Nanobody variants against the ribosomal-processing cysteine protease Prp from Agathobacter

Target sequence: MIQISIDNDAITIDGHSEDAPHGQSVPCEAVTVLVNTYIASLAEYKEPKYELWSGHFAIKLDLIKYLEGTILTRAFKAGLEMVAQAYPEYISMI

Starting nanobody, numbered sequentially along the chain: QVQLVESGGGLVQAGGSLRLSCAASGSISGIFLMGWYRQAPGKQRELVAVISSGGRPRYADSVEGRSTISSDNAKNTVYLQLSSLKPEDTAVYYCNAKQFSGRESLSEYNYWGQGTQVTVSS

Predicted structure:
Amino acid sequence: MIQISIDNDAITIDGHSEDAPHGQSVPCEAVTVLVNTYIASLAEYKEPKYELWSGHFAIKLDLIKYLEGTILTRAFKAGLEMVAQAYPEYISMI
Amino acid sequence: QVQLVESGGGLVQAGGSLRLSCAASGSISGIFLMGWYRQAPGKQRELVAVISSGGRPRYADSVEGRSTISSDNAKNTVYLQLSSLKPEDTAVYYCNAKQFSGRESLSEYNYWGQGTQVTVSS
Repeated sequence: MIQISIDNDAITIDGHSEDAPHGQSVPCEAVTVLVNTYIASLAEYKEPKYELWSGHFAIKLDLIKYLEGTILTRAFKAGLEMVAQAYPEYISMI
Repeated sequence: QVQLVESGGGLVQAGGSLRLSCAASGSISGIFLMGWYRQAPGKQRELVAVISSGGRPRYADSVEGRSTISSDNAKNTVYLQLSSLKPEDTAVYYCNAKQFSGRESLSEYNYWGQGTQVTVSS
């Protein structure tokens, strides 16, 4: 189970989909692409400060309140909502 | 694994210029950001310049206007041109590369070179 927490101060993603059907992990790949795209895009504008290790992503939103950061964060949140709706058995919004 | 090989450091007079190079080799797929950090004695390591895999550069305020970061994707090499050097630029300069670990797992690798000394004499 992948757990996604979004509040005004932070975005946190924890967990793995260990039991992917047929040896695939489409929900994990979808979340990974969203996180990687977010980090890479933020890094083009200002050095992001985040935690990233196996099964964990966290970022504090107070350091990314500049224009491009807020736009990228909205897009990231929308992407996370979309994948959570697409894979409700593997991804939980909390 | 990624190996970073740095070159171009040395002693230079104030007002001079220096070009640093960093070649990346090994399993380089997934590197999304490369660049340079520096550390002076008794100080924390600080950003100098980074360049994204798409070629977009970003600079620390302390070197903006007197530095240029560029990449040669064919050689997997990043260059930092420093000009109008000041004694305050004296530091060990480290190449850095950030790499996403894979497509299924939230993780990244962060690679550092061994560092190259830049000394700016007055």

All structures and binding outcomes described here are computed, and none is an experimental measurement.

1. With Phe32Tyr+Leu106Phe, predicted affinity rises over that of the starting nanobody. In CDR1, binder Tyr32 keeps the packing against target Ile39 and Ala40 and adds a hydrogen bond to target Tyr50. In CDR3, binder Phe106 retains the leucine's contacts with target Thr32, Val35, Leu52, Gly55 and His56 and its backbone hydrogen bond with target Ser54. The ring also reaches target Ile13, Val31 and Phe57, apparently filling a hydrophobic pocket between helix and strands. Either edit or both could supply the gain, and both are carried forward in the reference, the best design so far.

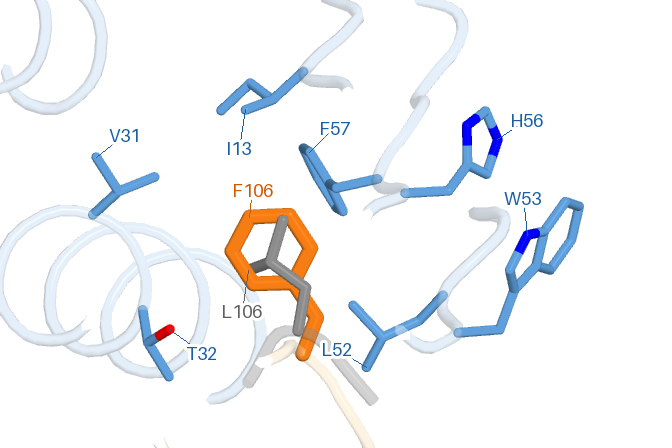
Leu106Phe near target Ile13, Val31 and Phe57, with the old side chain gray, the new one orange and target residues blue. In every panel, a dashed line is a polar contact in that particular model; a bond that most other predictions lack is treated as absent in the text.

2. Leu33Phe+Phe106Gly makes predicted affinity fall sharply, and the variant cannot be placed reliably on the target. Glycine removes the ring that fills the pocket, while phenylalanine adds bulk where CDR1 rests on target Ala43. Their effects cannot be separated.

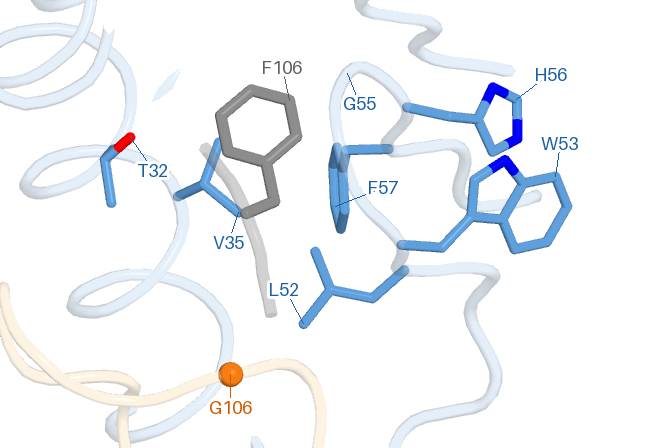
Phe106Gly near target Val35, Leu52 and Phe57, with the variant laid onto the reference pose.

3. For Leu33Tyr+Ser105Ile, predicted affinity falls steeply, and no dependable binding mode emerges. In the reference, binder Leu33 lies against target Ala43, and binder Ser105 only grazes target Thr32. Both replacements are larger, so crowding at either site is a possible cause.

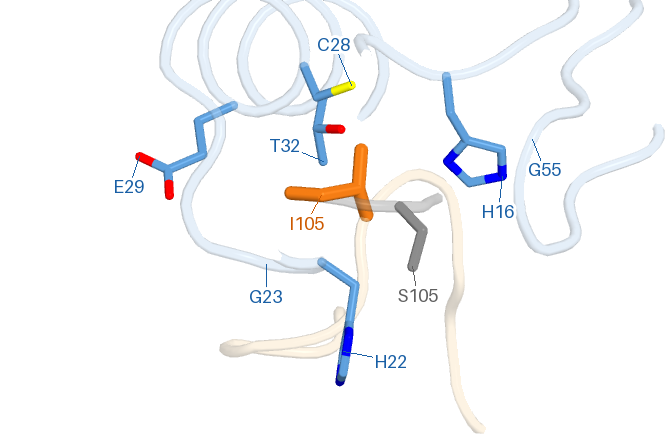
Ser105Ile near target His22, Glu29 and Thr32.

4. Arg58Trp+Phe100Lys brings a large fall in predicted affinity, with the binder's position left uncertain. In CDR2, binder Arg58 normally hydrogen-bonds to the backbone of target Ala43 and lies along target Tyr45, Lys46 and Glu47, which a rigid indole may be unable to do. Lysine meanwhile puts a charge where binder Phe100 covers target Asn36, Ile39 and Ala40. Either change could be responsible.

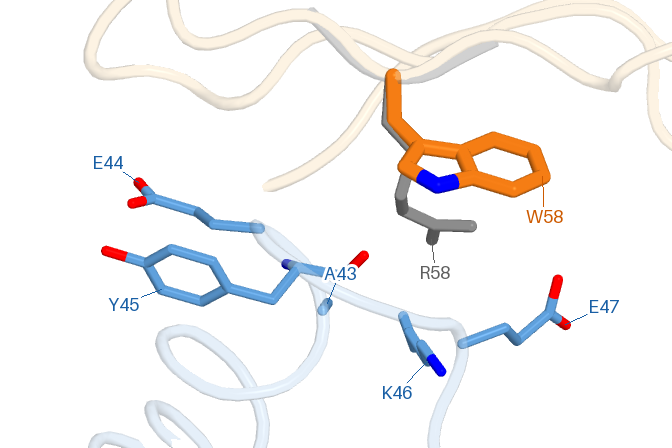
Arg58Trp near target Ala43 through Glu47, with the variant laid onto the reference pose.

5. Arg56Gln causes predicted affinity to fall markedly and yields no convincing complex. Binder Arg56, in CDR2, donates a hydrogen bond to the backbone of target Glu44 and packs against that residue and target Tyr45. Glutamine can also donate hydrogen bonds but is shorter and neutral, suggesting that reach or positive charge matters here.

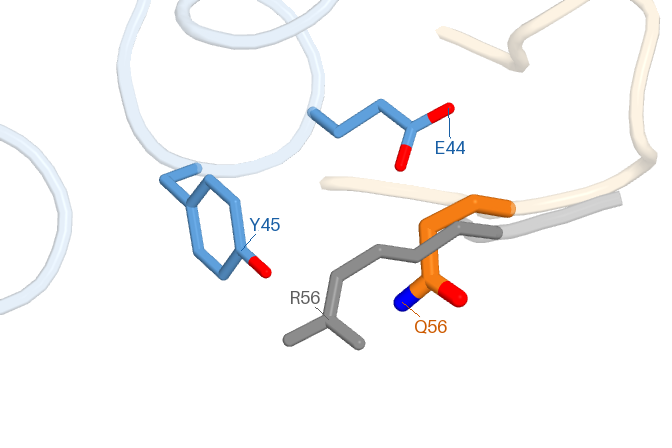
Arg56Gln beside target Glu44 and Tyr45.

6. With Arg103Ile, predicted affinity rises substantially. Binder Arg103 forms a salt bridge with target Glu29 in the starting design, but in the reference it merely brushes target Thr32. Isoleucine packs against target Glu29 and Val33, and its compact, nonpolar side chain probably suits this helix surface better. The gain comes although binder Phe100 loses target Ala40, and binder Glu104 loses both its hydrogen bond to the target Gly23 backbone and its contact with the like-charged target Glu29. This variant becomes the reference, now carrying Tyr32, Ile103 and Phe106.

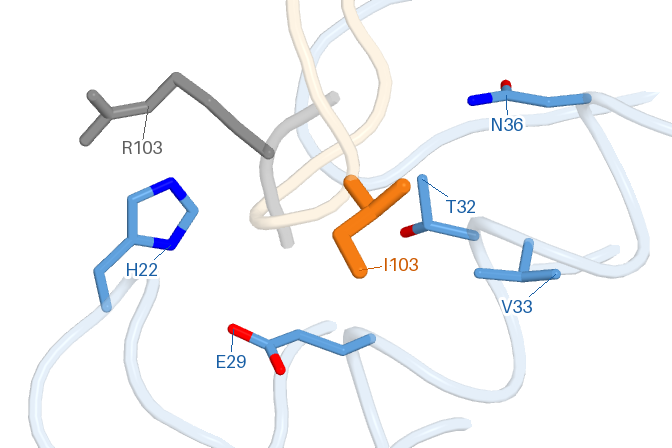
Arg103Ile near target Glu29, Thr32 and Val33.

7. After Tyr32Leu+Leu33Ser, predicted affinity falls heavily, and the binding mode is unresolved. Leucine lacks both the ring that covers target Ile39 and Ala40 and the hydroxyl that bonds to target Tyr50. Serine offers little nonpolar surface to target Ala43. Both CDR1 contacts are probably weakened, in unknown proportion.

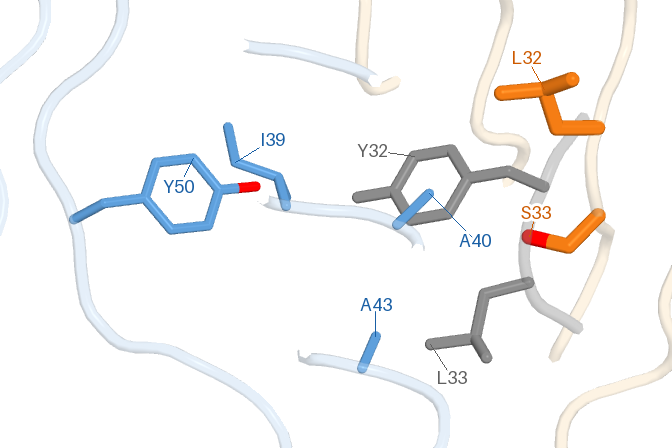
Tyr32Leu+Leu33Ser near target Ile39, Ala40, Ala43 and Tyr50.

8. Arg56Tyr leads to a steep fall in predicted affinity, with no reliable placement of the binder. Tyrosine is long and can donate a hydrogen bond, but it is neutral and stiff. It presumably cannot reproduce the arginine's approach to the backbone of target Glu44.

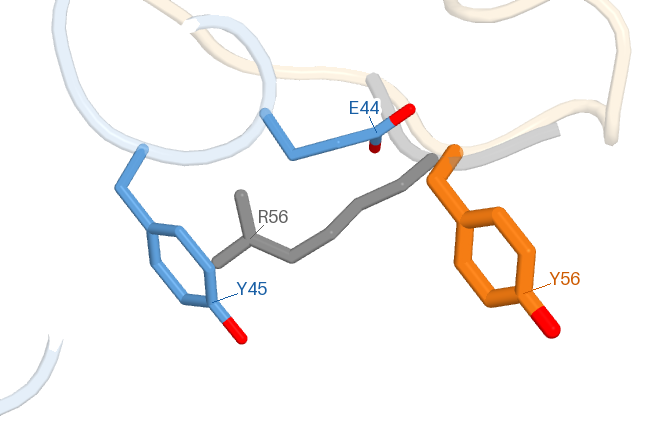
Arg56Tyr beside target Glu44 and Tyr45.

9. Ser105Gly leaves predicted affinity essentially unchanged. Glycine, like serine, makes only glancing contact with target Thr32, so the hydroxyl appears to contribute little. The reference keeps Ser105.

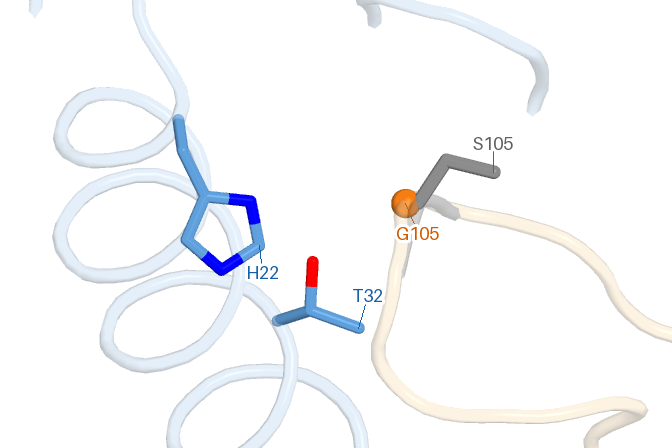
Ser105Gly near target His22 and Thr32.

10. With Phe106Ile, predicted affinity falls sharply. Isoleucine still packs against target Thr32, Val35 and Leu52 and makes a backbone hydrogen bond to that threonine, but it loses target Ile13, Val31, Gly55, His56 and Phe57. Binder Phe100 regains target Ala40 without making up the deficit. Hydrophobicity alone seems insufficient when the side chain is too short to fill the pocket.

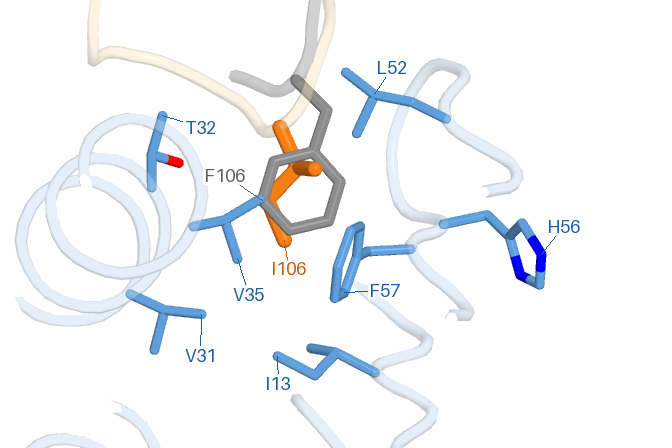
Phe106Ile near target Ile13, Val31, Val35 and Phe57.

11. Under Arg58Trp+Ser105Asn, predicted affinity falls far below the reference, and no trustworthy complex is obtained. Tryptophan removes the arginine that bonds to the target Ala43 backbone, while asparagine enlarges a residue with only marginal target contact. Arg58Trp, shared with variant 4, is the likelier cause, although it is not isolated in either case.

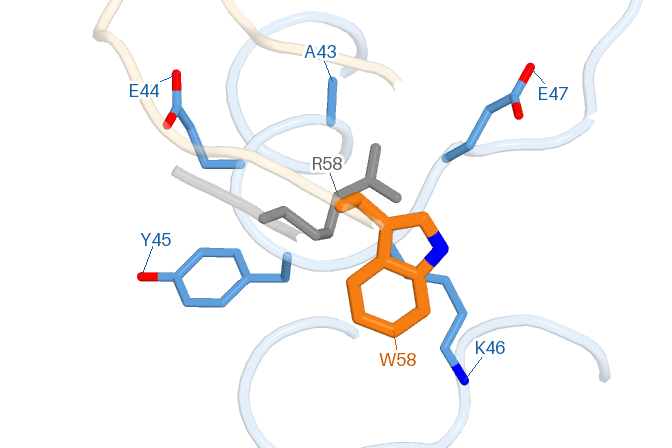
Arg58Trp near target Ala43 through Glu47.

12. Phe106Ala produces a large fall in predicted affinity. The binder shifts on the target, and alanine only skims target Trp53 and Ser54 in place of the ring's extensive pocket contacts. This suggests that Phe106 anchors the orientation of the whole nanobody.

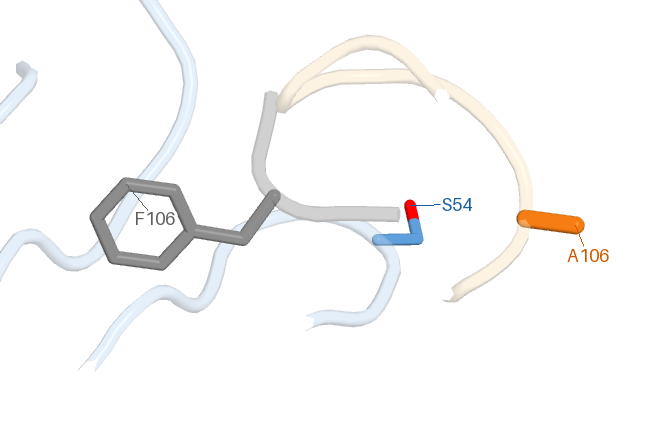
Phe106Ala near target Ser54, with the reference binder laid onto the new pose.

13. Predicted affinity falls with Phe100Leu, though less severely than with the preceding edit. Leucine touches target Asn36 and Ile39, as phenylalanine does. Elsewhere, binder Tyr32 gains target Ala43, and binder Phe106 trades target Val31 for Trp53. These contacts do not clearly explain the loss, though a flat ring may cover the helix more fully.

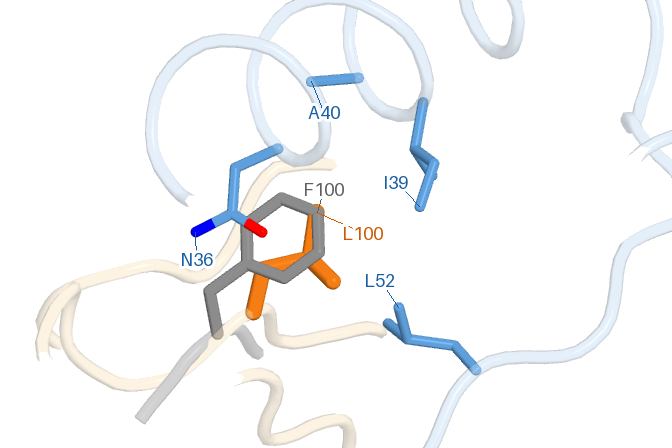
Phe100Leu near target Asn36, Ile39, Ala40 and Leu52.

14. With Ile103Ala, predicted affinity falls considerably. Alanine loses the packing against target Val33 and comes only into slight contact with target Gly23 and Glu29, while binder Phe106 loses target Phe57. The benefit in variant 6 therefore seems to depend on the isoleucine's own packing, beyond simple removal of the arginine.

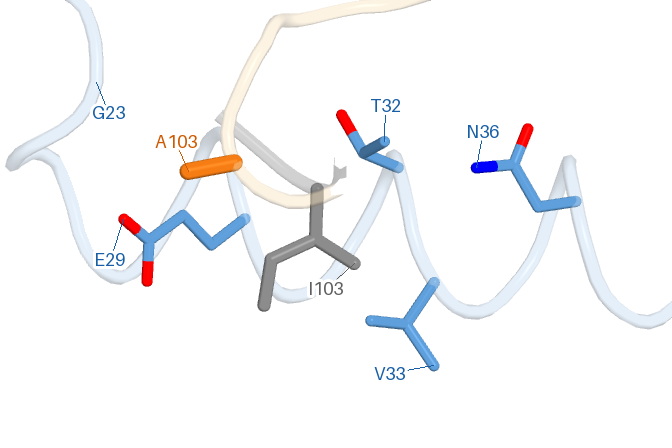
Ile103Ala near target Gly23, Glu29 and Val33.

15. Arg58Asn makes predicted affinity fall steeply. Asparagine hydrogen-bonds to the backbone of target Tyr45 instead of Ala43 and packs only against target Lys46, while binder Phe100 regains target Ala40. The substitute bond apparently cannot replace a long, positive side chain that extends to the acidic target Glu47.

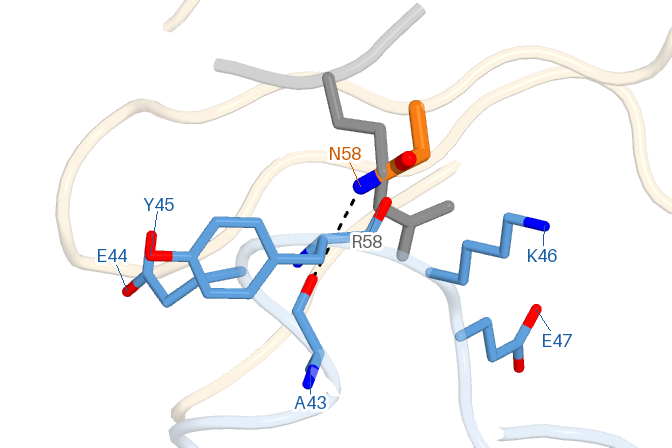
Arg58Asn near target Ala43 through Glu47.

16. For Arg56Phe, the fall in predicted affinity is large. The ring packs against target Glu44 but cannot hydrogen-bond to its backbone, and contact with target Tyr45 disappears. Together with the glutamine and tyrosine results, this points to a need for a long, positively charged donor at this acidic helix end.

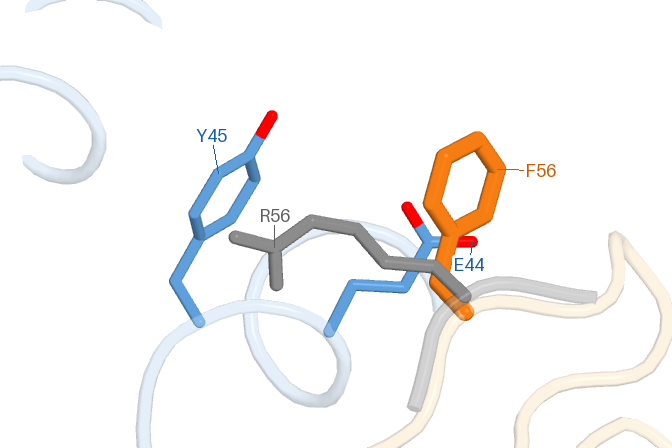
Arg56Phe beside target Glu44 and Tyr45.

17. On introducing Phe100Gln, predicted affinity falls sharply, and the binder has no well-defined position. A polar amide replaces the ring that covers target Asn36 and Ile39. Since leucine costs less here, nonpolar surface seems to be the main requirement, with an aromatic ring preferred.

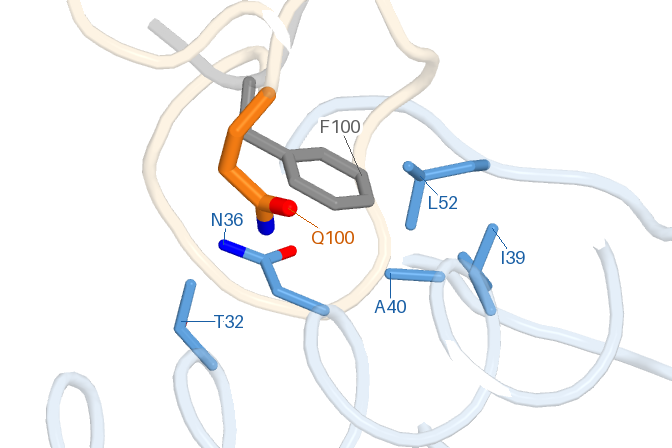
Phe100Gln near target Asn36 and Ile39, with the variant laid onto the reference pose.

18. Phe100Leu+Phe106Tyr results in a marked fall in predicted affinity. As in variant 13, binder Leu100 keeps target Asn36 and Ile39, and binder Tyr32 gains target Ala43. Binder Tyr106, however, packs only against target Thr32 and Leu52. The loss exceeds that of Phe100Leu alone, implicating the tyrosine, whose hydroxyl may be too bulky or polar for the pocket.

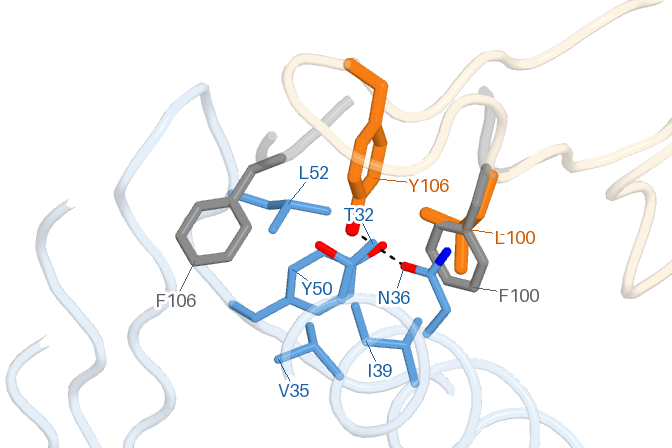
Phe100Leu+Phe106Tyr near target Thr32, Asn36, Ile39 and Leu52, with the reference binder laid onto the new pose.

19. With Leu33Trp+Phe100Leu, predicted affinity falls heavily, and no credible binding mode is found. Phe100Leu alone preserves the contacts with target Asn36 and Ile39 and costs less, so the tryptophan probably adds to the damage. Its indole may not fit where binder Leu33 meets target Ala43.

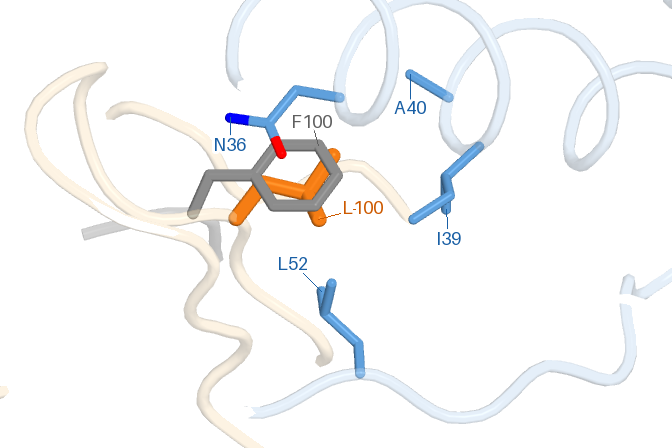
Phe100Leu near target Asn36, Ile39, Ala40 and Leu52.

The best design overall is variant 6, which differs from the start by Phe32Tyr+Arg103Ile+Leu106Phe. Its predicted affinity is far higher than that of the starting nanobody, and its modelled interface carries moderate confidence.

Final sequence: QVQLVESGGGLVQAGGSLRLSCAASGSISGIYLMGWYRQAPGKQRELVAVISSGGRPRYADSVEGRSTISSDNAKNTVYLQLSSLKPEDTAVYYCNAKQFSGIESFSEYNYWGQGTQVTVSS

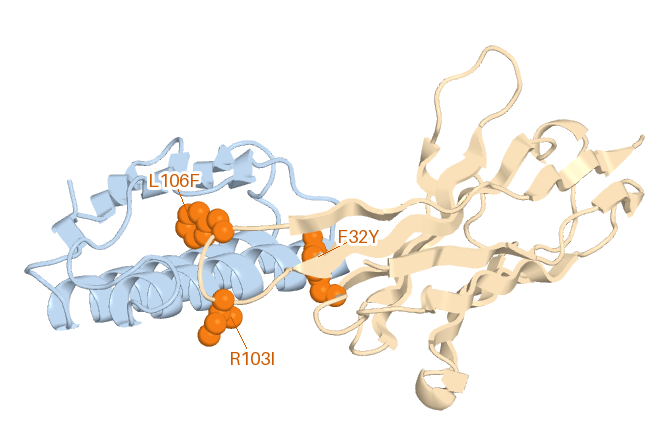
The final complex, with the target pale blue, the binder pale orange and the side chains that differ from the start as orange spheres.

Against this target, the predictions favor nonpolar side chains of the right size in CDR3. Binder position 106 does best with phenylalanine, which fills the pocket lined by target Ile13, Val31, Val35, Leu52 and Phe57, whereas isoleucine, alanine and tyrosine appear to fit poorly. Binder position 103 favors isoleucine against target Glu29 and Val33, and position 100 favors phenylalanine over target Asn36 and Ile39, with a polar replacement especially costly. Binder position 105 accepts serine or glycine.

In CDR2, the predictions favor keeping Arg56 and Arg58, which bond to the backbone of target Glu44 and Ala43, respectively. Every neutral replacement tried at either position fares much worse. In CDR1, they favor Tyr32, which reaches target Ile39, Ala40 and Tyr50, and Leu33 against target Ala43, where aromatic residues and serine seem best avoided, although all the CDR1 evidence comes from paired edits. Binder Ser52 and Glu108 hydrogen-bond to target Glu44 and Tyr50, respectively, but their importance is untested.